Scientist: Our target is the ATP-cone domain of the transcriptional repressor NrdR from Delftia acidovorans. The site is mostly helical, with strand and loop residues contributing too, and the binder is a nanobody.

The target sequence is: PAIVKKDGRRIEYERAKLLGSFKIALRKRPVSTEQIDAAIERIEERLRNLGEREVLSSRLGEMVMRELKLLDKVGYIRYASVYRSFEDVDD

The starting nanobody is: EVKLVESGGGLVQPGGSLRLSCAASGRTSNIMMMGWYRQTPGKQRDLVAGITVIDVEIYGDSVKGRFTISRDNTKNTVYLQMNSLKPEDTAVYYCAAVSLDDATDRLVIYWGQGTQVTVSS

Structure prediction before any mutation:
Amino acid sequence: PAIVKKDGRRIEYERAKLLGSFKIALRKRPVSTEQIDAAIERIEERLRNLGEREVLSSRLGEMVMRELKLLDKVGYIRYASVYRSFEDVDD
Amino acid sequence: EVKLVESGGGLVQPGGSLRLSCAASGRTSNIMMMGWYRQTPGKQRDLVAGITVIDVEIYGDSVKGRFTISRDNTKNTVYLQMNSLKPEDTAVYYCAAVSLDDATDRLVIYWGQGTQVTVSS
């Protein structure tokens, strides 16, 4: 499916981008490549089950965060903290 | 260990456009997000825009709809297209990168030197 931005710009879904995101967040964590691959497969199945031609990139980000939370708390906190680091003005 | 180099700032009239670029070098494999902040004298740095490795974008409220962040296919360079510029957009714009530090396993923010953007008639 196409990944779209809120402003209508479109990008292609790339599994490699998802894999890279998981690998960075889970660096040095006790999570196997098989577990990461299974998480990506669950995301891909969800994308297929939605049946939509287009999916917002923010929705994909939420799917990644949900899978990370299931895989490893430290990896999840790392990923979530990236957003907090960029939202420091009001916090 | 990550070096950020900004370019593209300058003087522009209200309503005009500028495009900022930021190139990352060094240990870029652990970068999780890149983006832009801006600062006026005497004030804190404000978030302008950020983009993750899976292209999730965030924007500060004052720039939504006018600014667009993007990056190239290598993901080592990010761009900020600034349209419909206003005098209140005048600031020093800093590139930022959030990276996981291998030695400490902590998130570290790297900053560029900043590029001046001035919107003035």

Colleague: The structures and binding changes we discuss all come from a computational model, not from observation. Numbering runs sequentially along each chain rather than following an antibody scheme. Each candidate is built on, and compared with, the best design so far, which we call the baseline.

Scientist: What does G35M do in CDR1?

Colleague: It is predicted to bind more weakly. The binder's Gly35 only grazes the target's Phe86, and the methionine version has no reliably modelled pose. A long side chain may lack room beside that ring.

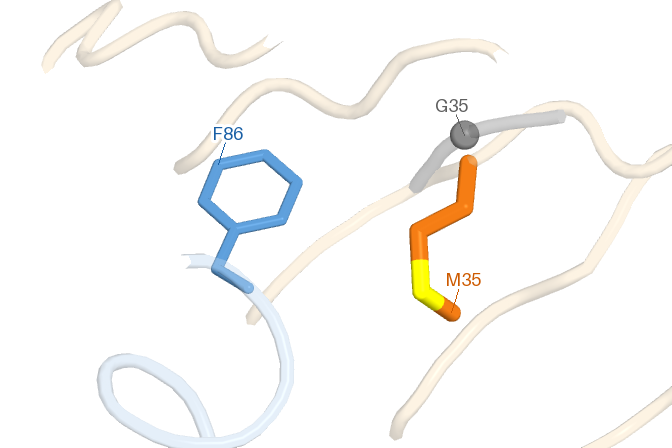
G35M beside the target's Phe86, with the old side chain gray, the new one orange and target residues blue. Dashes in these pictures mark polar contacts in a single prediction; the discussion ignores those that don't recur across predictions.

Scientist: And D55Q, in CDR2?

Colleague: This candidate is also predicted to bind more weakly. The binder's Asp55 forms a salt bridge with the target's Lys17, rests against Ile11 and makes a backbone hydrogen bond to Lys5. The glutamine's contacts are uncertain, but a neutral amide cannot form that salt bridge, which plausibly explains the loss.

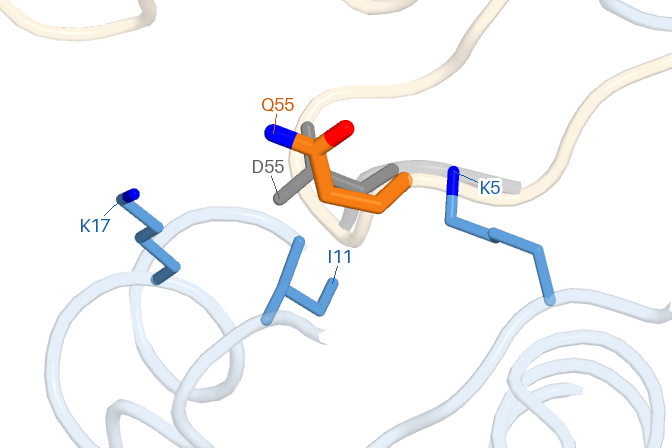
D55Q with the target's Lys5, Ile11 and Lys17.

Scientist: What about D55E at the same position?

Colleague: That one is predicted to bind more tightly and becomes the baseline. Glu55 keeps the aspartate's contacts, adding a salt bridge to the target's Lys5 and a backbone hydrogen bond to Ser57. The extra methylene probably lets the carboxylate reach both lysines, outweighing a loosened contact between the binder's Val53 and the target's Ser21.

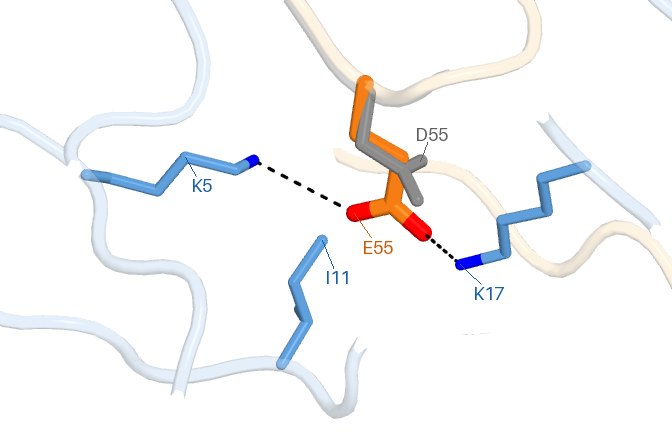
D55E with the target's Lys5, Ile11 and Lys17.

Scientist: How does I31V fare in CDR1?

Colleague: Predicted binding is about the same, so the baseline keeps Ile31. Either side chain only brushes the target's Ile24. Elsewhere, the binder's Tyr37 loses a hydrogen bond to the target's Ser85 backbone, and its Val98 loses contact with the target's Val82, at no evident cost.

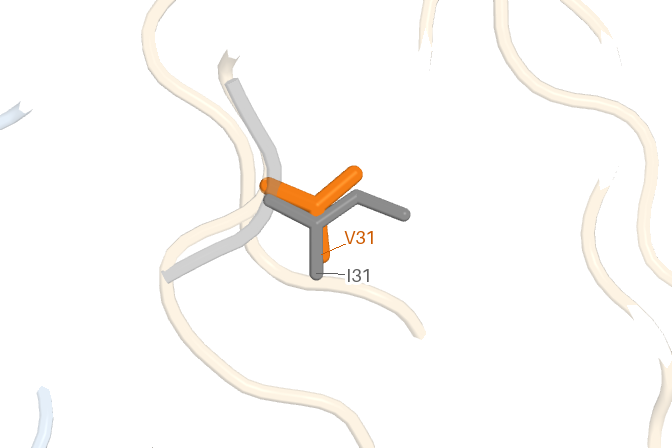
I31V, with no target residue near enough to be drawn.

Scientist: Back in CDR2, what comes of V53L?

Colleague: The candidate is predicted to bind more tightly, and Leu53 is carried forward. Valine lightly touches the target's Lys17 and Ser21, and leucine extends that touch to Gly20 and Ile24. The binder's Asn30 gains a hydrogen bond to the target's Arg27, while its Tyr37 loses the one to Ser85. Leucine may follow the helix surface better, though such faint contacts explain little.

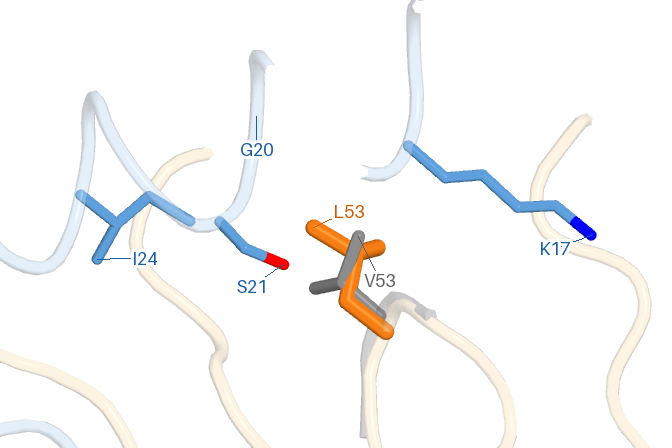
V53L beside the target's Lys17, Gly20, Ser21 and Ile24.

Scientist: And G50W, also in CDR2?

Colleague: It is predicted to bind more weakly. Gly50 hardly reaches the target's Phe86, whereas tryptophan lies against both Tyr83 and Phe86. Those added contacts don't explain the result; perhaps fitting so large a ring brings strain.

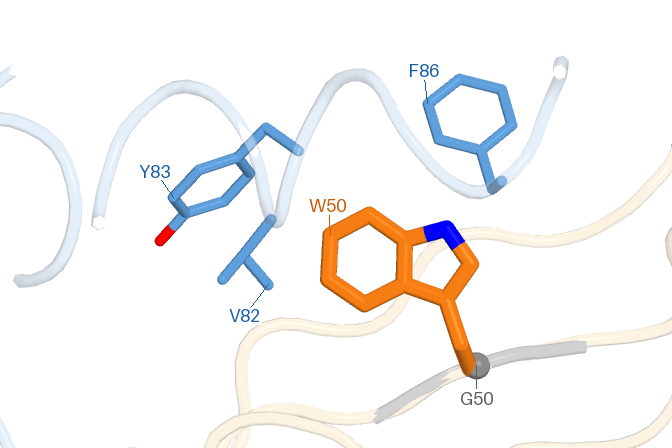
G50W with the target's Val82, Tyr83 and Phe86.

Scientist: What happens with M32F/T52S/E55D, across CDR1 and CDR2?

Colleague: The combination is predicted to bind more weakly. The binder's Met32 nestles among the target's Ile24, Ala25, Tyr79 and Val82, and phenylalanine misses Tyr79. Ser52 keeps threonine's contact with the target's Tyr83. Asp55 gives up the Lys5 salt bridge, and the binder's Val56 leaves the target's Ser58. The earlier comparison at position 55 makes that reversal a suspect, but the other substitutions may contribute.

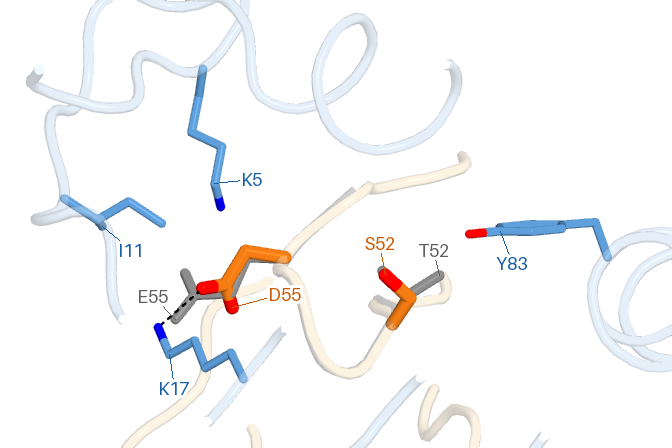
E55D and T52S with the target's Lys5, Ile11, Lys17 and Tyr83.

Scientist: G35V/L53W/D102Q changes all three CDRs. How does it compare?

Colleague: It is predicted to bind far more weakly, and its placement is uncertain. In the baseline, Gly35 and Leu53 make only light contacts, while Asp102 has a salt bridge to the target's Arg27 and a backbone hydrogen bond to Lys28. Valine and tryptophan add bulk and glutamine removes a charge, but their effects can't be separated.

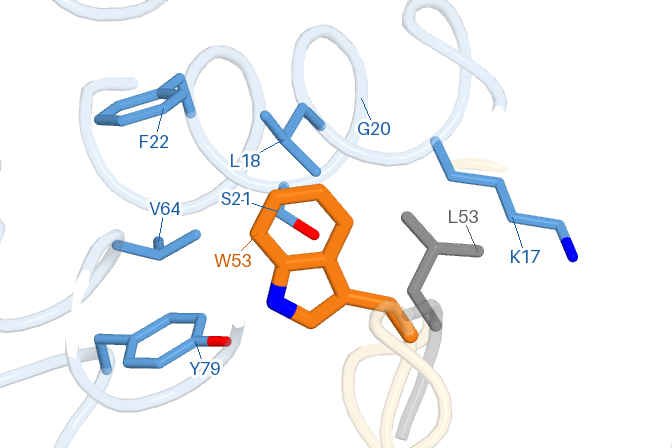
L53W laid onto the baseline's pose, near target residues including Lys17, Ser21 and Tyr79.

Scientist: What about L53H/I54S/L100D, in CDR2 and CDR3?

Colleague: This too is predicted to bind far more weakly, with no dependable pose. The baseline's Ile54 sits against the target's Lys17, Leu18 and Leu60, its Leu100 lies along Arg78, and its Leu53 skims the helix around Ser21. Making all three polar probably sacrifices hydrophobic packing, though no single substitution can be blamed.

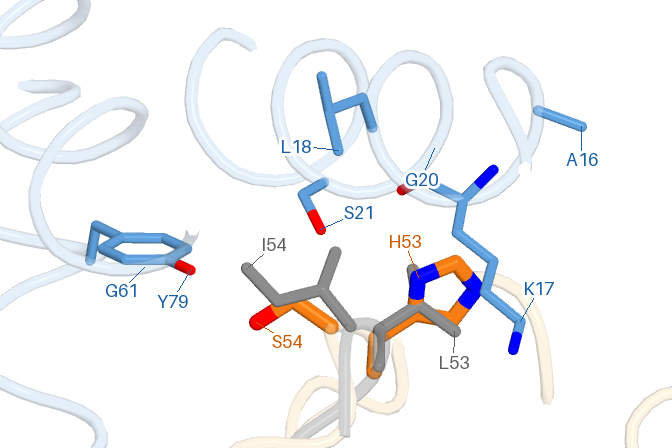
I54S and L53H laid onto the baseline's pose, near target residues including Lys17, Leu18 and Ser21.

Scientist: And M32F/V56S/I58R, in CDR1 and CDR2?

Colleague: That candidate is predicted to bind more weakly. Phe32 again misses the target's Tyr79. Ser56 trades valine's packing against the target's Ser58 for glancing contact with Ser57 and Tyr83, while Arg58 still meets Phe86 as isoleucine does. The binder's Met33 and Thr52 come off Tyr83, its Tyr37 leaves Val89, and its Glu57 nears the target's like-charged Asp7. The cost may be spread across these changes.

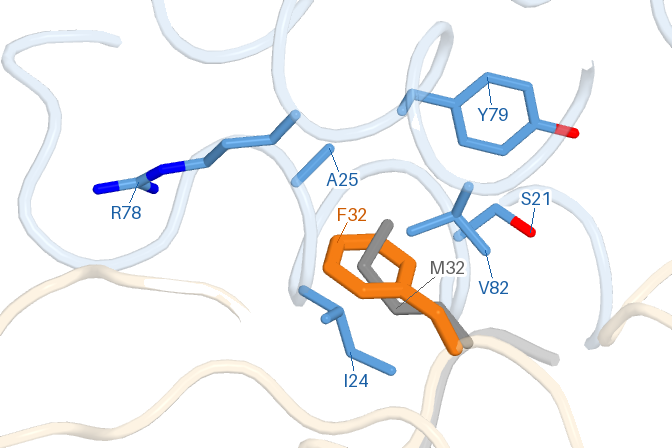
M32F among target residues including Ile24, Ala25, Tyr79 and Val82.

Scientist: What does L100K do on its own in CDR3?

Colleague: With lysine there, the nanobody is predicted to bind far more weakly. Leu100 rests against the target's Arg78, with Arg27 nearby. The new pose is unreliable, but repulsion is a reasonable inference: leucine can lie along an arginine's hydrocarbon stem, whereas lysine brings a positive charge into an already positive patch.

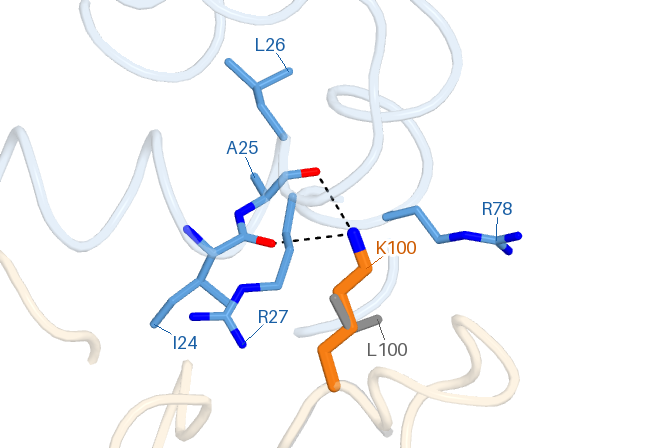
L100K near target residues including Ile24, Arg27 and Arg78.

Scientist: And I109K, further along CDR3?

Colleague: It is predicted to bind more tightly and joins the baseline. Ile109 only skims the target's Ser85 and Val89, whereas lysine donates a hydrogen bond to the Ser85 backbone. The target's nearby Asp88 and Asp90 probably also suit a positive charge. The gain comes despite the binder's Met33 losing contact with Tyr83, and its Trp111 with Val89.

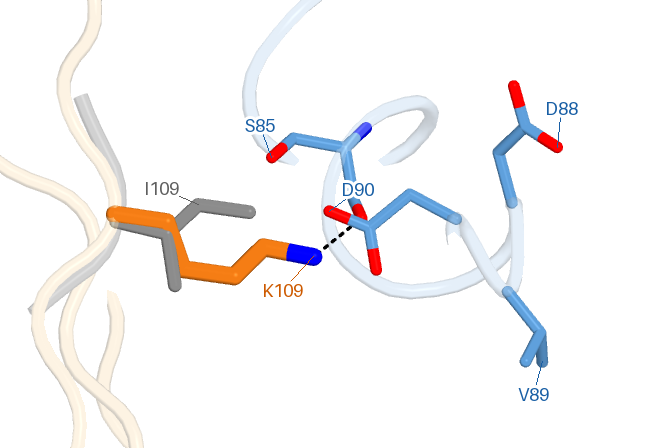
I109K with the target's Ser85, Asp88, Val89 and Asp90.

Scientist: Staying in CDR3, how does D102T fare?

Colleague: Predicted binding is essentially unchanged, and Asp102 stays. Threonine keeps the packing against the target's Arg27 and the backbone hydrogen bond to Lys28, but loses the Arg27 salt bridge. That bridge seems to add little, as often happens when water competes for the charges.

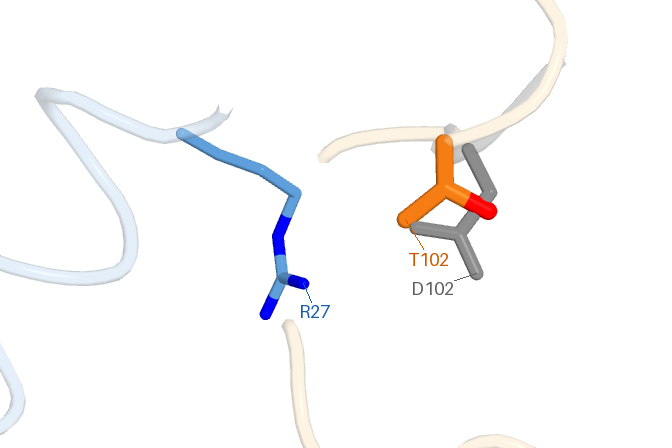
D102T beside the target's Arg27.

Scientist: What of T52F/I54Q/A96H, in CDR2 and CDR3?

Colleague: This candidate is predicted to bind far more weakly and can't be placed with confidence. In the baseline, Thr52 meets the target's Tyr83, Ala96 grazes Phe86, and Ile54 fits against Lys17, Leu18, Leu60 and Val64. Larger residues could crowd the aromatic rings, and glutamine may suit the hydrophobic patch poorly, but neither effect is isolated.

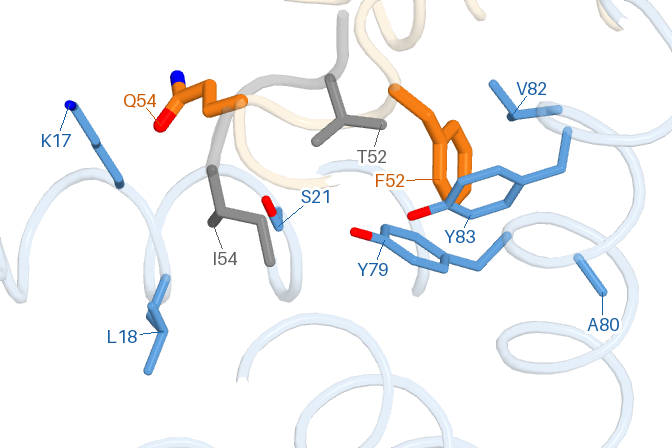
I54Q and T52F laid onto the baseline's pose, near target residues including Lys17, Leu18 and Tyr83.

Scientist: And T52G alone?

Colleague: It is predicted to bind far more weakly. Threonine packs against the target's Tyr83, which glycine scarcely reaches. The binder's Met32 also loses Ala25 and Tyr79, and its Ile54 loses Lys17. New contacts, from its Asn30 to Arg27 and its Leu53 to Ser21 and Tyr79, don't compensate. Thr52 seems to help position its neighbours as well as touching the target.

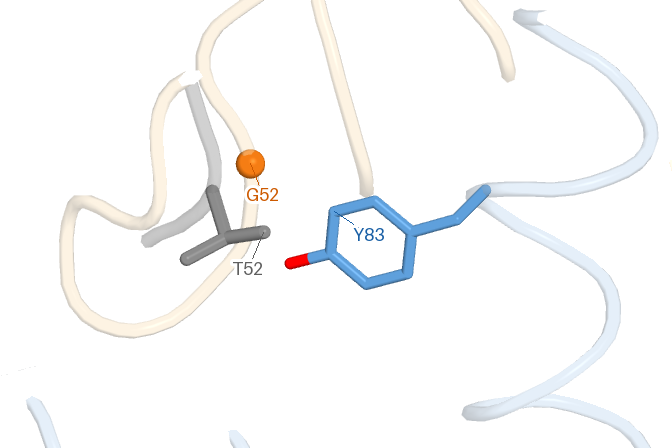
T52G beside the target's Tyr83.

Scientist: How about S29A/E57A/D105Q, one substitution in each CDR?

Colleague: That set is predicted to bind more tightly, and all three enter the baseline. Position 29 brushes the target's Ile24 either way. Ala57 gives up glutamate's salt bridges to the target's Lys5 and Arg9 and rests against Lys6. Gln105 replaces a salt bridge to the target's Lys28 with packing there and a hydrogen bond to Arg78. The binder's Tyr59 gains a hydrogen bond and packing with Asp7, its Val56 reaches the target's Ser57, and its Glu55 loses the backbone bond to Lys5. The new contacts apparently outweigh the lost ones, though no substitution can take individual credit.

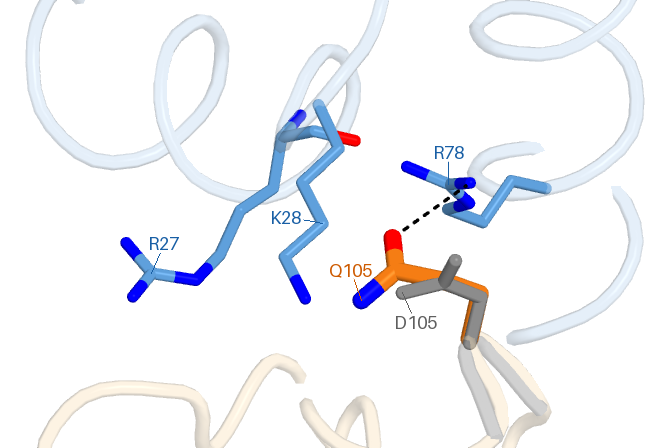
D105Q with the target's Arg27, Lys28 and Arg78.

Scientist: What follows from I31N/L53K/Y59D, in CDR1 and CDR2?

Colleague: The candidate is predicted to bind far more weakly, with no trustworthy pose. Ile31 and Leu53 lightly touch the target around Ile24, and Tyr59 hydrogen-bonds to its Asp7. Lys53 could be repelled by the target's Lys17, and Asp59 by Asp7, but both ideas rest on the baseline's geometry.

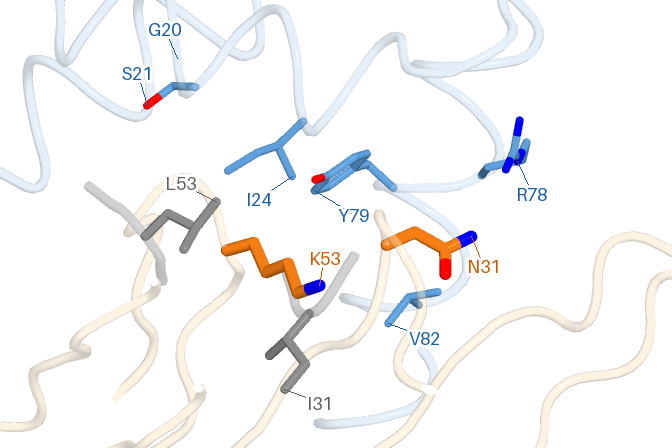
L53K and I31N near target residues including Gly20, Ser21 and Ile24.

Scientist: And I58S, in CDR2?

Colleague: It is predicted to bind far more weakly. In this baseline, Ile58 makes only slight contact with the target's Tyr83, Phe86 and Glu87, and serine holds no consistent contact. The binder's Val56 also loses its packing against Tyr83, and its Tyr59 against Asp7. Isoleucine may brace this stretch of CDR2, mattering more than its own contacts suggest.

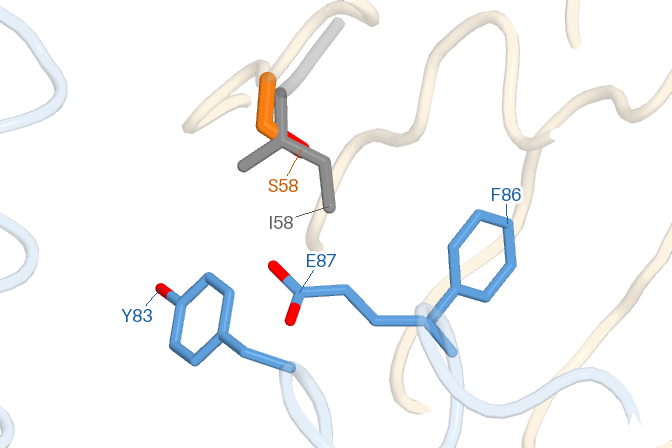
I58S with the target's Tyr83, Phe86 and Glu87.

Scientist: What does M32L/G35V/V98H do, in CDR1 and CDR3?

Colleague: This combination is predicted to bind far more weakly. Of methionine's target partners, Leu32 keeps only Ile24. His98 loses valine's contact with the target's Phe86 and finds no stable replacement. The binder's Val35 and Ile58 now press against Phe86, but its Tyr37 loses both packing and a hydrogen bond there. Its Gln105 gains a backbone hydrogen bond to Arg78, while its Asp102 loses packing against Arg27. Disrupted hydrophobic packing is a likely cause, with each substitution's share unknown.

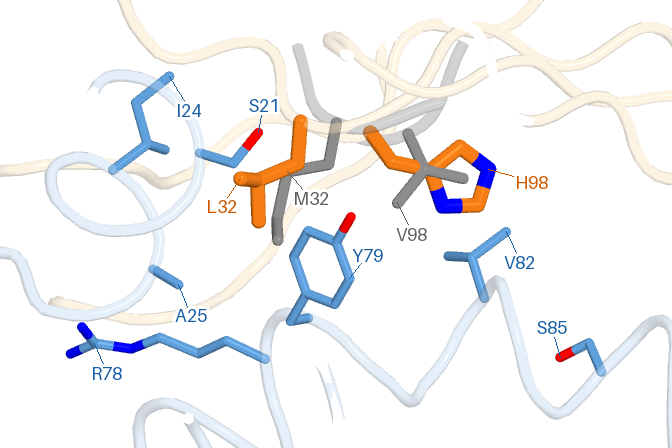
M32L and V98H near target residues including Ile24, Ala25, Tyr79 and Val82.

Scientist: Which design comes out best overall?

Colleague: The one carrying S29A/V53L/D55E/E57A/D105Q/I109K, which is predicted to bind far more tightly than the start and has a confidently modelled interface.

Its sequence is: EVKLVESGGGLVQPGGSLRLSCAASGRTANIMMMGWYRQTPGKQRDLVAGITLIEVAIYGDSVKGRFTISRDNTKNTVYLQMNSLKPEDTAVYYCAAVSLDDATQRLVKYWGQGTQVTVSS

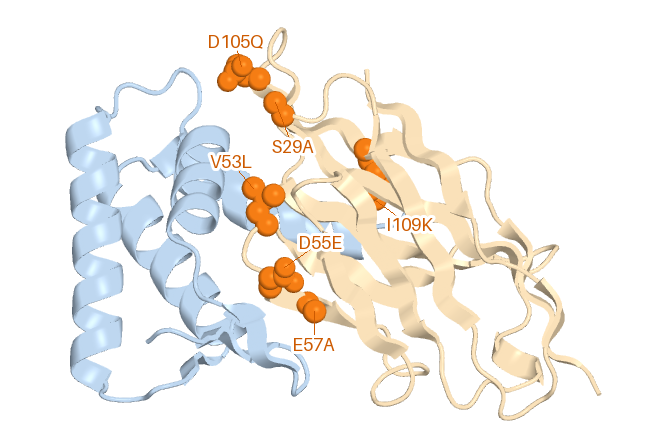
The whole final complex, with the target pale blue, the binder pale orange and side chains that differ from the start as orange spheres.

Scientist: So what does this target want from a binder?

Colleague: The predictions favor a closely fitted, mostly hydrophobic centre. The binder's Met33, Tyr37, Leu47, Ala96 and Val98 surround the target's Phe86, with Tyr37 also hydrogen-bonding to its backbone. A flexible methionine at 32 spans the target's Ile24, Ala25, Tyr79 and Val82. CDR2 does best with a compact threonine at 52 against Tyr83, and aliphatic side chains at 53, 54 and 58.

Around that centre, they favor chemistry matched to each patch of the target: glutamate at 55 for Lys17, leucine at 100 between Arg27 and Arg78, and lysine at 109 for the backbone of Ser85 and Asp88. Neutral residues at 57 and 105 are favored as a set with Ala29, and the salt bridge from 102 looks dispensable, so not every charge pair is worth keeping.

They disfavor bulk in place of Gly35 or Gly50, trimming Thr52 to glycine or Ile58 to serine, a neutral amide at 55, and a positive charge at 100.